# Fitting a minibinder to PncC

The target is nicotinamide-nucleotide amidohydrolase PncC, an enzyme of bacterial NAD recycling. The site is a mostly helical surface with adjoining loops, where glutamates lie among aromatic and aliphatic side chains. A 79-residue minibinder lays two helices across it.

Target sequence: MDSRDVELAQQVGLLLLNQGLSLTTAESCTGGAIAALITEIAGSAQWFDRGFITYSNASKEELLGVSHELITHYGAVSEEVVKAMTEGALFHSKANWAIAVSGIAGPTGGTEQKPVGTVCIAWQTRHQFSEAQTYHFDGNRQQVRHATARYALQGLISRLDN

Starting binder: MSEEEKEKLKEEYKELIKELIEMFEKYKAPKEALEKIGESDPEFKKFLKKQKYKINEIQSDALRSMVFLNALIRALEKQ

Structure prediction before any mutation:
């Protein structure tokens, strides 16, 4: 965790507080790293509601209500599933915004269509549709997880600035 | 509610989820080919942006319904 990470989390907090909004997260491949970074910020309880760590497919189903059929059809690492994860995170919380991440941090688990480093991130404000993007990060497991957390926070900042 | 009635409802909700996935698929294709056409036609690009927004709303409604139906299935399992 470096100073750039802390600055991103601080910026997220300021934007959410200034707009009177709160955040929830749904994390698979990052294992809670986004929530950990967020909670480094003193006073984050004022804008961060909760984090769901849905590392397994079963936990996505049980905690977020992501359908088994959706995961079977598209795979856990898909824009469709991360969008469902934000829907579930908002459904099971009172937060205004949700971030969801799911990806293949490696060193194993990739396929030809979804190689190691493939990560899907979704952002959603309550009462609007979820937006997702697919990224292909370079590096080892730690670097992929770290890039995911940074891009998740940066994507939220971009959406809050609009 | 009897165990037989609970199982019948859970099966109905699972079938609705399958139908929602089919709807989701129908509205998803073929965005990329159409976007290439829009690169050279500004009026078509405007039309695509408007349709893309509508598609996103429909897809979000489908996903939200799946989450809700799955919550109903979980509630039935808890008795």
């Amino acid at each position: 965790m470096d100073s750039r990470d802390v600055e991103l989390a601080q910026q997220v907090g300021l934007l959410l507080l200034n707009q009177g909004l709160s955040l929830t997260t749904a994390e698979s491949c990052t294992g809670g790293a986004i929530a950990a970074l967020i909670t480094e910020i003193a006073g984050s309880a004022q804008w961060f509601d909760r984090g769901f760590i849905t590392y397994s497919n079963a936990s996505k189903e049980e905690l977020l209500g992501v359908s088994h059929e959706l995961i079977t059809h598209y795979g856990a690492v898909s824009e469709e599933v991360v969008k469902a994860m934000t829907e579930g995170a908002l459904f099971h919380s009172k937060a205004n915004w949700a971030i969801a991440v799911s990806g293949i941090a490696g060193p194993t688990g990739g396929t030809e269509q979804k190689p190691v480093g493939t990560v899907c991130i979704a952002w959603q404000t309550r009462h609007q549709f979820s937006e997702a993007q697919t990224y292909h990060f370079d590096g080892n497991r730690q670097q992929v997880r770290h890039a995911t957390a940074r891009y998740a926070l940066q994507g939220l900042i971009s959406r809050l600035d609009n | 509610m009897s165990e037989e009635e609970k199982e019948k409802l859970k099966e109905e909700y699972k079938e609705l989820i399958k139908e929602l996935i089919e709807m989701f698929e129908k509205y998803k294709a073929p965005k990329e080919a159409l976007e290439k056409i829009g690169e050279s036609d500004p009026e078509f690009k405007k039309f695509l942006k408007k349709q893309k927004y509508k598609i996103n709303e429909i897809q979000s409604d489908a996903l939200r319904s799946m989450v809700f139906l799955n919550a109903l299935i979980r509630a039935l399992e808890k008795q």

Nothing here is measured: every structure and every effect comes from computational prediction. Each variant is built on the running best and compared with it, and its mutations carry forward only if it improves on that design. Target residues are always identified as such, and all others belong to the binder.

## The edge of helix 1 and the middle of helix 2

Problem: What does K14R do on helix 1?

Solution: It is predicted to be tolerated, leaving the running best unchanged. Lysine and arginine both only graze target E69, so exchanging one positive side chain for another probably matters little here.

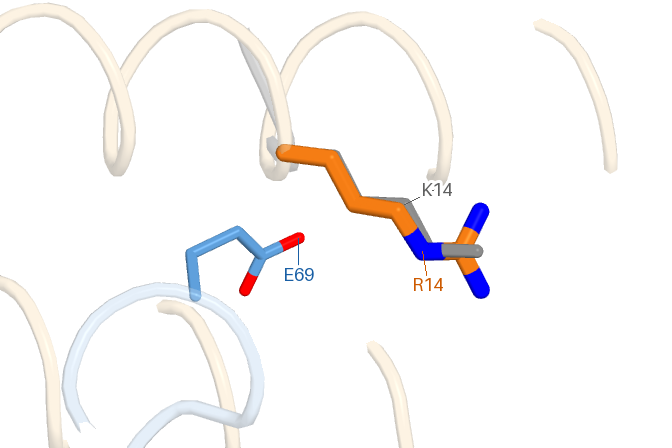
K14R beside target E69, with the old side chain gray, the new one orange and target residues blue. Throughout, dashed lines are the polar contacts of just the one model drawn; some don't hold up in repeat predictions, and the text doesn't count them.

Problem: How does L63V fare on helix 2?

Solution: It is predicted to be severely damaging. L63 nestles against target L70, K83 and A84, while the valine variant cannot be placed reliably. Valine is shorter and less comfortable in a helix, and either property could explain the loss.

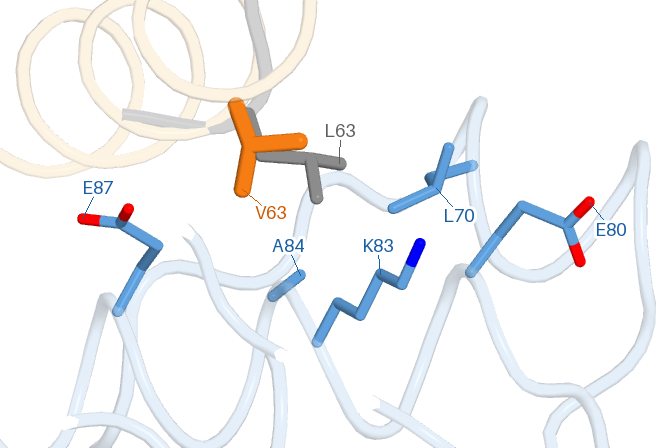
L63V with target L70, K83 and A84.

Problem: What happens with S60H, a turn away?

Solution: The result is a large predicted loss. S60 hydrogen-bonds to target E87 and rests against target F129. Histidine keeps the ring contact but loses the bond, and a new contact between K18 and target E69 does not compensate. The spot seems to suit a small hydrogen-bond donor.

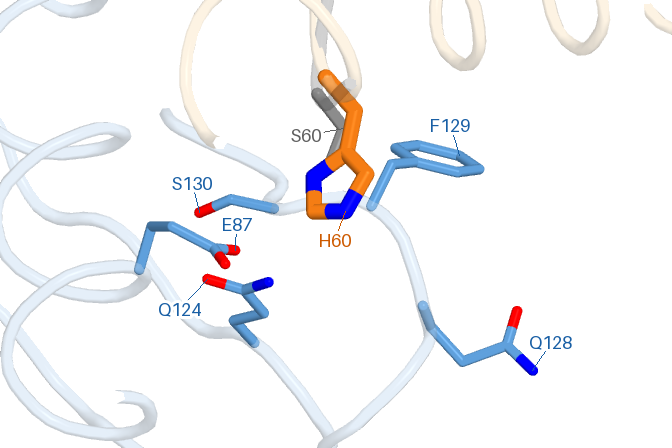
S60H with target E87 and F129.

## Across the two-helix face

Problem: What is the combined effect of K28V/R64Y/M66R?

Solution: It is predicted to destabilize the complex greatly. K28 and R64 form salt bridges with target E80 and E87 respectively, while M66 skims target G65, S67 and L70. The variant has no dependable binding geometry. Removing both bridges is a plausible cause, though no mutation is isolated.

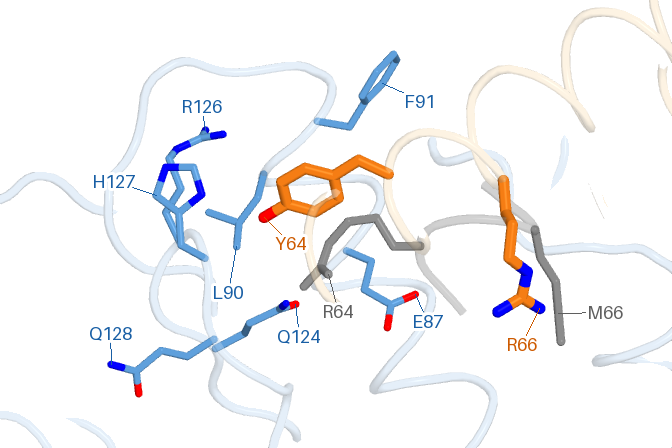
R64Y/M66R with target E87, F91 and Q128.

Problem: How does the complex respond to F24D/V67Q/R74K?

Solution: Binding is predicted to weaken. F24 lies against target Y74 and E80, whereas aspartate hydrogen-bonds to the tyrosine but brings negative charge near the glutamate. V67Q trades packing with target E87, G88 and F91 for backbone hydrogen bonds to target L64 and A84. R74K exchanges contact with target E62 for a bond to the backbone of target E61. F68 and N70 also lose their contacts, so repulsion and lost packing may outweigh the new bonds.

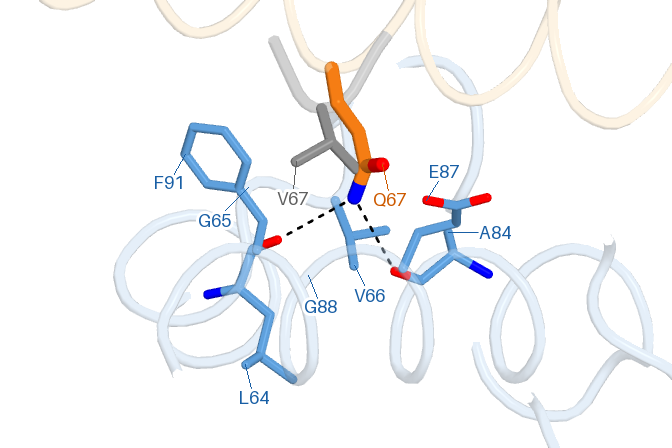
V67Q among target L64, A84, G88 and F91.

Problem: What comes of I21N/F24Y/N70Q?

Solution: The trio is predicted to be neutral and is not kept. I21 touches target E69, L70 and H73, but asparagine reaches only the first. Y24 preserves the ring's contacts, Q70 meets target G65 without N70's backbone hydrogen bond, and E25 loses its bond to target H73. A neutral total could conceal opposing effects.

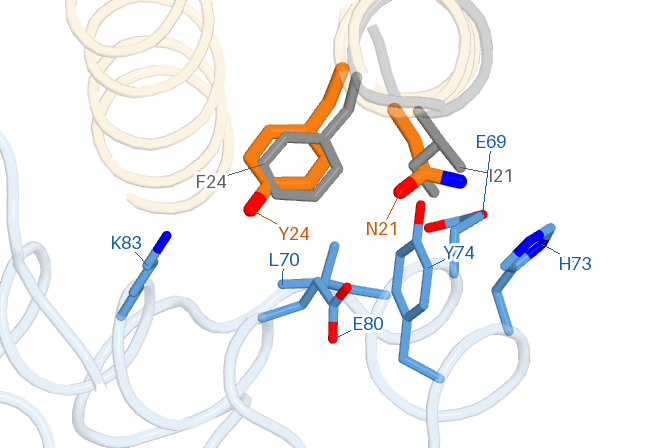
I21N/F24Y with target E69, H73, Y74 and E80.

Problem: What does N70I do by itself?

Solution: It is predicted to weaken binding sharply. N70 hydrogen-bonds to the backbone of target G65, which an isoleucine side chain cannot do. No trustworthy pose emerges, but this stretch of target backbone may prefer a polar neighbor.

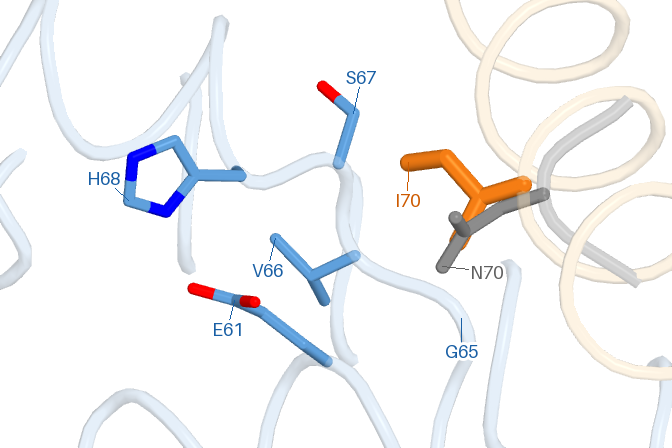
N70I, overlaid on the earlier design's pose, near target E61 and G65.

## Around the target's glutamates

Problem: What is the effect of R64Q on helix 2?

Solution: It brings a predicted loss. Glutamine still lies against target E87, but a hydrogen bond replaces arginine's salt bridge, suggesting that the charge itself matters. Elsewhere, K18 meets target E69, and K31 approaches the like charge of target K83.

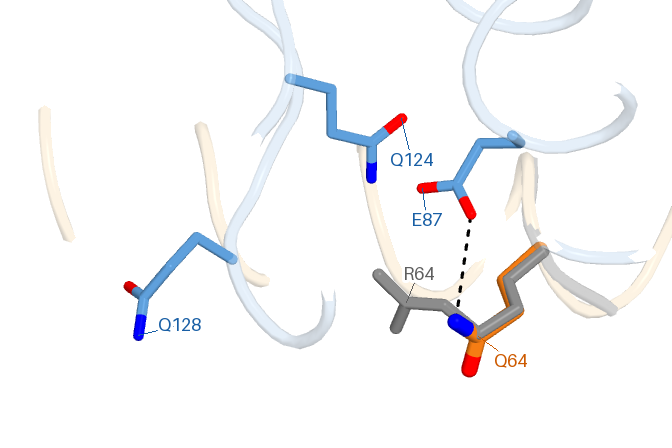
R64Q with target E87, Q124 and Q128.

Problem: Where does K18R/E25P/R64K lead?

Solution: It is predicted to be highly damaging, with no reliable placement on the target. Beforehand, K18 brushes target E69, E25 hydrogen-bonds to target H73 and Y74, and R64 pairs with target E87. Proline cannot make E25's bonds and tends to break helices, making it a suspect, though the other mutations may contribute.

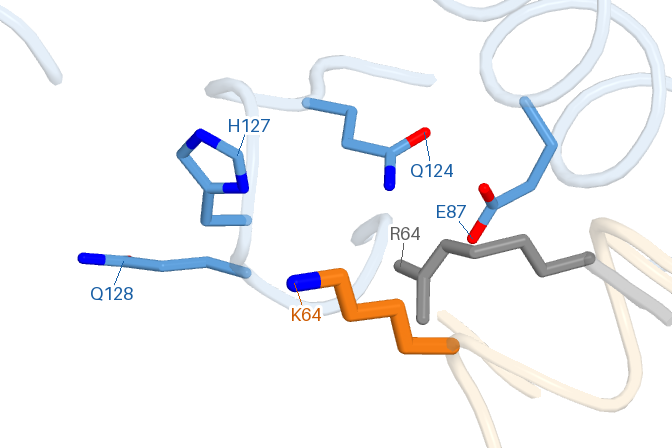
R64K, overlaid on the earlier design's pose, near target E87 and Q128.

Problem: How does N56M/Q59D/R74H fare along helix 2?

Solution: The predicted loss is large, and the variant's pose is uncertain. In the running best, N56 touches target F129, Q59 grazes target K83 and R74 leans on target E62. Histidine gives up reach and most of the positive charge near an acidic patch, but the three effects cannot be separated.

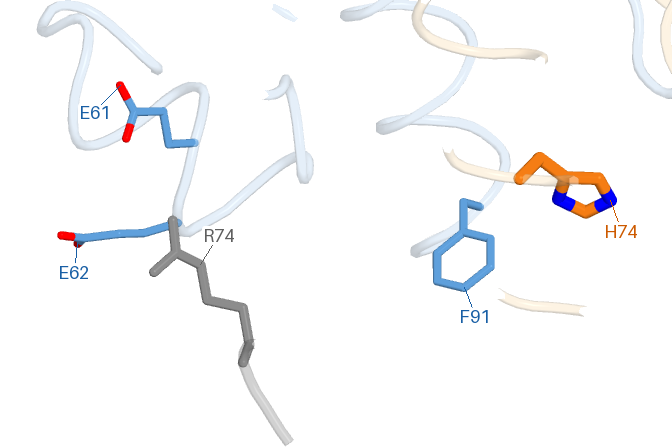
R74H, overlaid on the earlier design's pose, near target E61, E62 and F91.

Problem: What does F24Y do alone?

Solution: It is predicted to be advantageous, and this variant becomes the running best. Both rings sit against target Y74 and E80. Meanwhile, K18 gains contact with target E69, and E25 loses its bond to target H73. A hydroxyl may suit this partly polar patch, but the contacts do not clearly explain the gain.

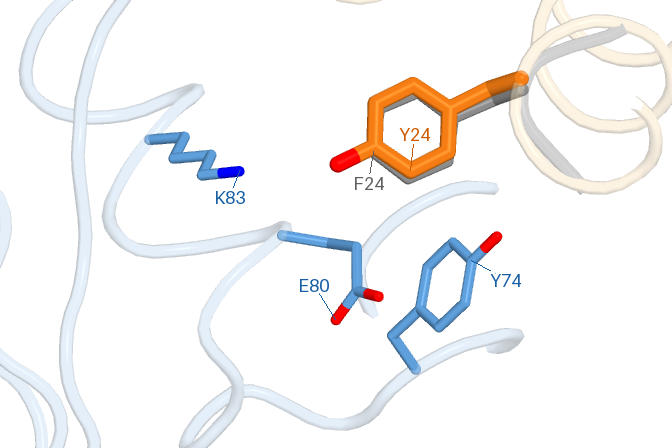
F24Y with target Y74, E80 and K83.

Problem: What follows from Y24R/N70S/R74Y?

Solution: It is predicted to destabilize the complex severely, leaving no credible pose. In the running best, Y24 meets target Y74 and E80, N70 hydrogen-bonds to the backbone of target E61, and R74 forms a salt bridge with that same glutamate. A ring, an amide and a charge pair disappear together, and any could matter.

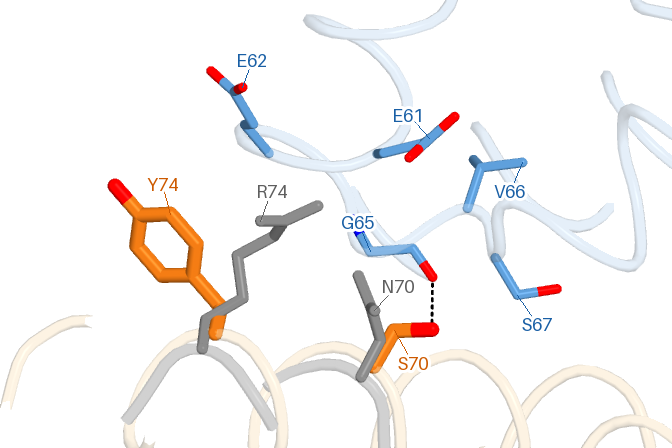
N70S/R74Y with target E61, E62 and G65.

## The target's F129 loop and the helix 1 flank

Problem: What does K14R/E57M/N70Q change?

Solution: It is predicted to strengthen binding, and all three mutations join the running best. R14 still only grazes target E69, while Q70 keeps contact with target G65 but drops the backbone bond to target E61. Where E57 touches target F129, M57 reaches target Q128 too, and Y53 gains a hydrogen bond to that glutamine. Flexible, nonpolar methionine plausibly suits the aromatic neighbor better than glutamate does, although it is never tested alone.

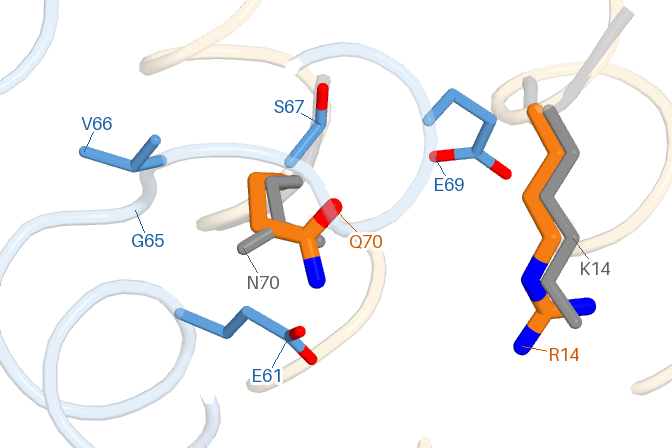
N70Q and K14R with target E61, G65 and E69.

Problem: How does the shorter acid of E25D behave?

Solution: It is predicted to be tolerated, but is not adopted. E25 hydrogen-bonds to target Y74, and aspartate bonds to target H73 as well. I17 loses contact with target E69, so the changes may cancel.

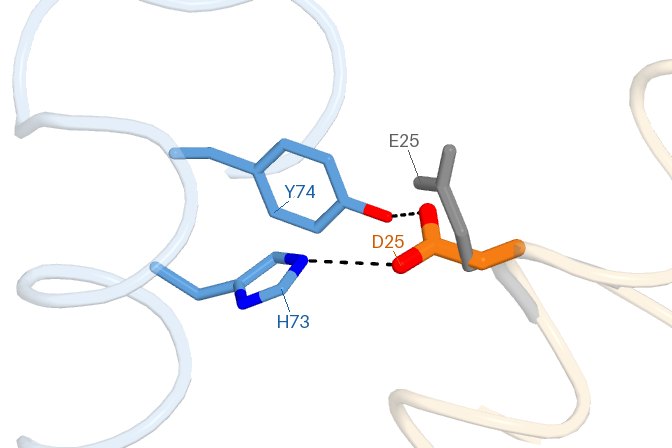
E25D with target H73 and Y74.

Problem: What is the outcome of E25R/M57G/L63A?

Solution: Binding is predicted to weaken drastically, and no convincing arrangement emerges. The mutations replace the acid bonded to target Y74, the methionine against target Q128 and F129, and the leucine against target L70 and K83. Lost packing would fit the L63V result, though L63A cannot be singled out.

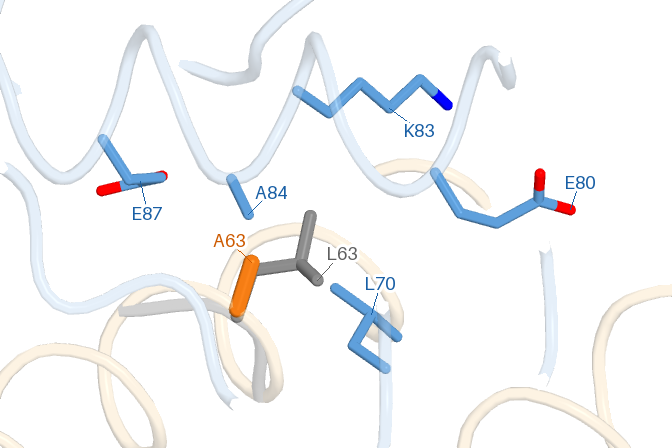
L63A with target L70, K83 and A84.

Problem: How does I21V/N56F/R64E compare with the running best?

Solution: It is predicted to be damaging. V21 retains contact with target E69, L70 and H73, as F56 does with target F129. R64E, however, gives up a salt bridge to target E87 and a backbone bond to target Q128, leaving two acids close together. Charge reversal is the likeliest cause, consistent with R64Q.

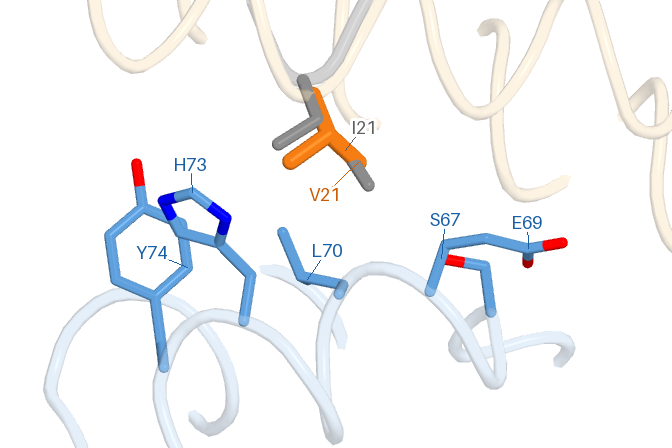
I21V with target E69, L70 and H73.

Problem: What results from K18R/Y53D/N56A?

Solution: There is no clear predicted gain or loss, so the running best stands. K18R turns a contact with target E69 into a salt bridge, while D53 and A56 still touch target F129. Positions 53 and 64 lose their hydrogen bonds to target Q128, and V67 loses contact with target E87. The new bridge may offset these losses.

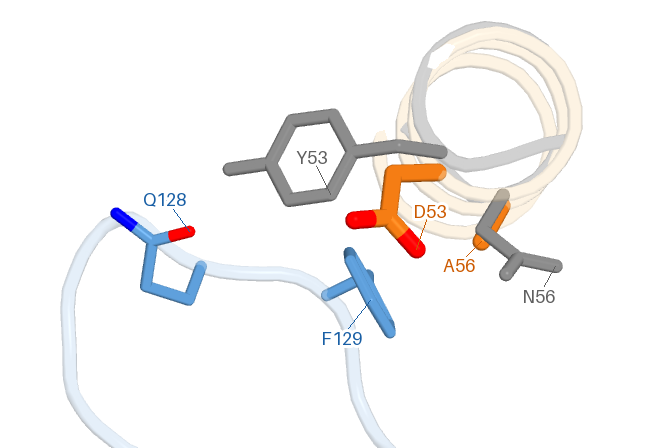
Y53D/N56A with target Q128 and F129.

Problem: What does Y53V do on helix 2?

Solution: It is predicted to be tolerated, and Y53 stays. Valine keeps contact with target F129 without tyrosine's hydrogen bond to target Q128, suggesting that neither that bond nor the binder's ring is essential.

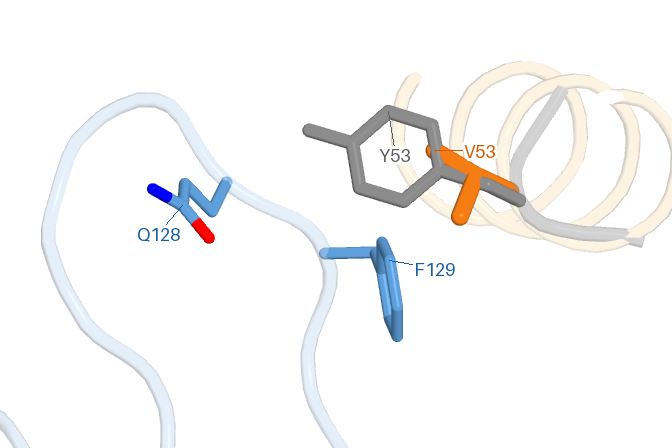
Y53V with target Q128 and F129.

## The whole interface

The best design overall carries K14R/F24Y/E57M/N70Q, a large predicted gain over the start with a confidently modelled interface.

Final binder: MSEEEKEKLKEEYRELIKELIEMYEKYKAPKEALEKIGESDPEFKKFLKKQKYKINMIQSDALRSMVFLQALIRALEKQ

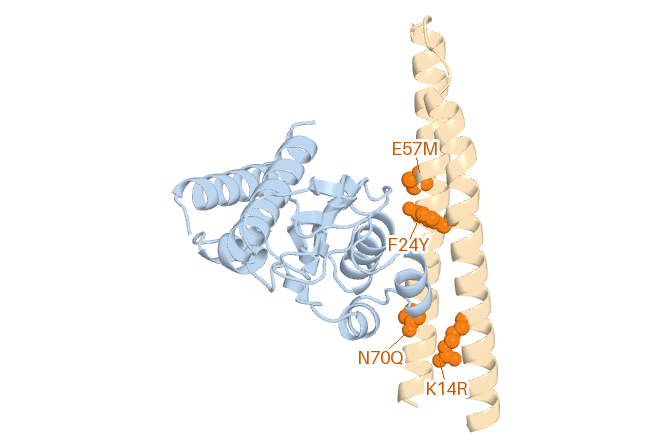
The final complex, with the target pale blue, the binder pale orange and side chains that differ from the start as orange spheres.

What does PncC want from a binder? The predictions favor a helix 2 with leucine at 63 against target L70 and K83, and with serine at 60 and arginine at 64 both engaging target E87. Single mutations support all three choices. On helix 1, they favor tyrosine at 24 beside target E80.

With less direct support, they favor an amide at 70 by target G65, methionine at 57 against target F129, and nonpolar packing from 67, 68 and 71 around target F91. The best design also keeps an acid at 25 bonded to target Y74, and positive side chains at 28 and 74 near target glutamates. Positions 14 and 53 appear more forgiving.

The predictions argue against shortening L63, putting histidine at 60 or isoleucine at 70, and removing the positive charge at 64. Combined mutations also caution against proline within helix 1 and acids facing target E80 or E87.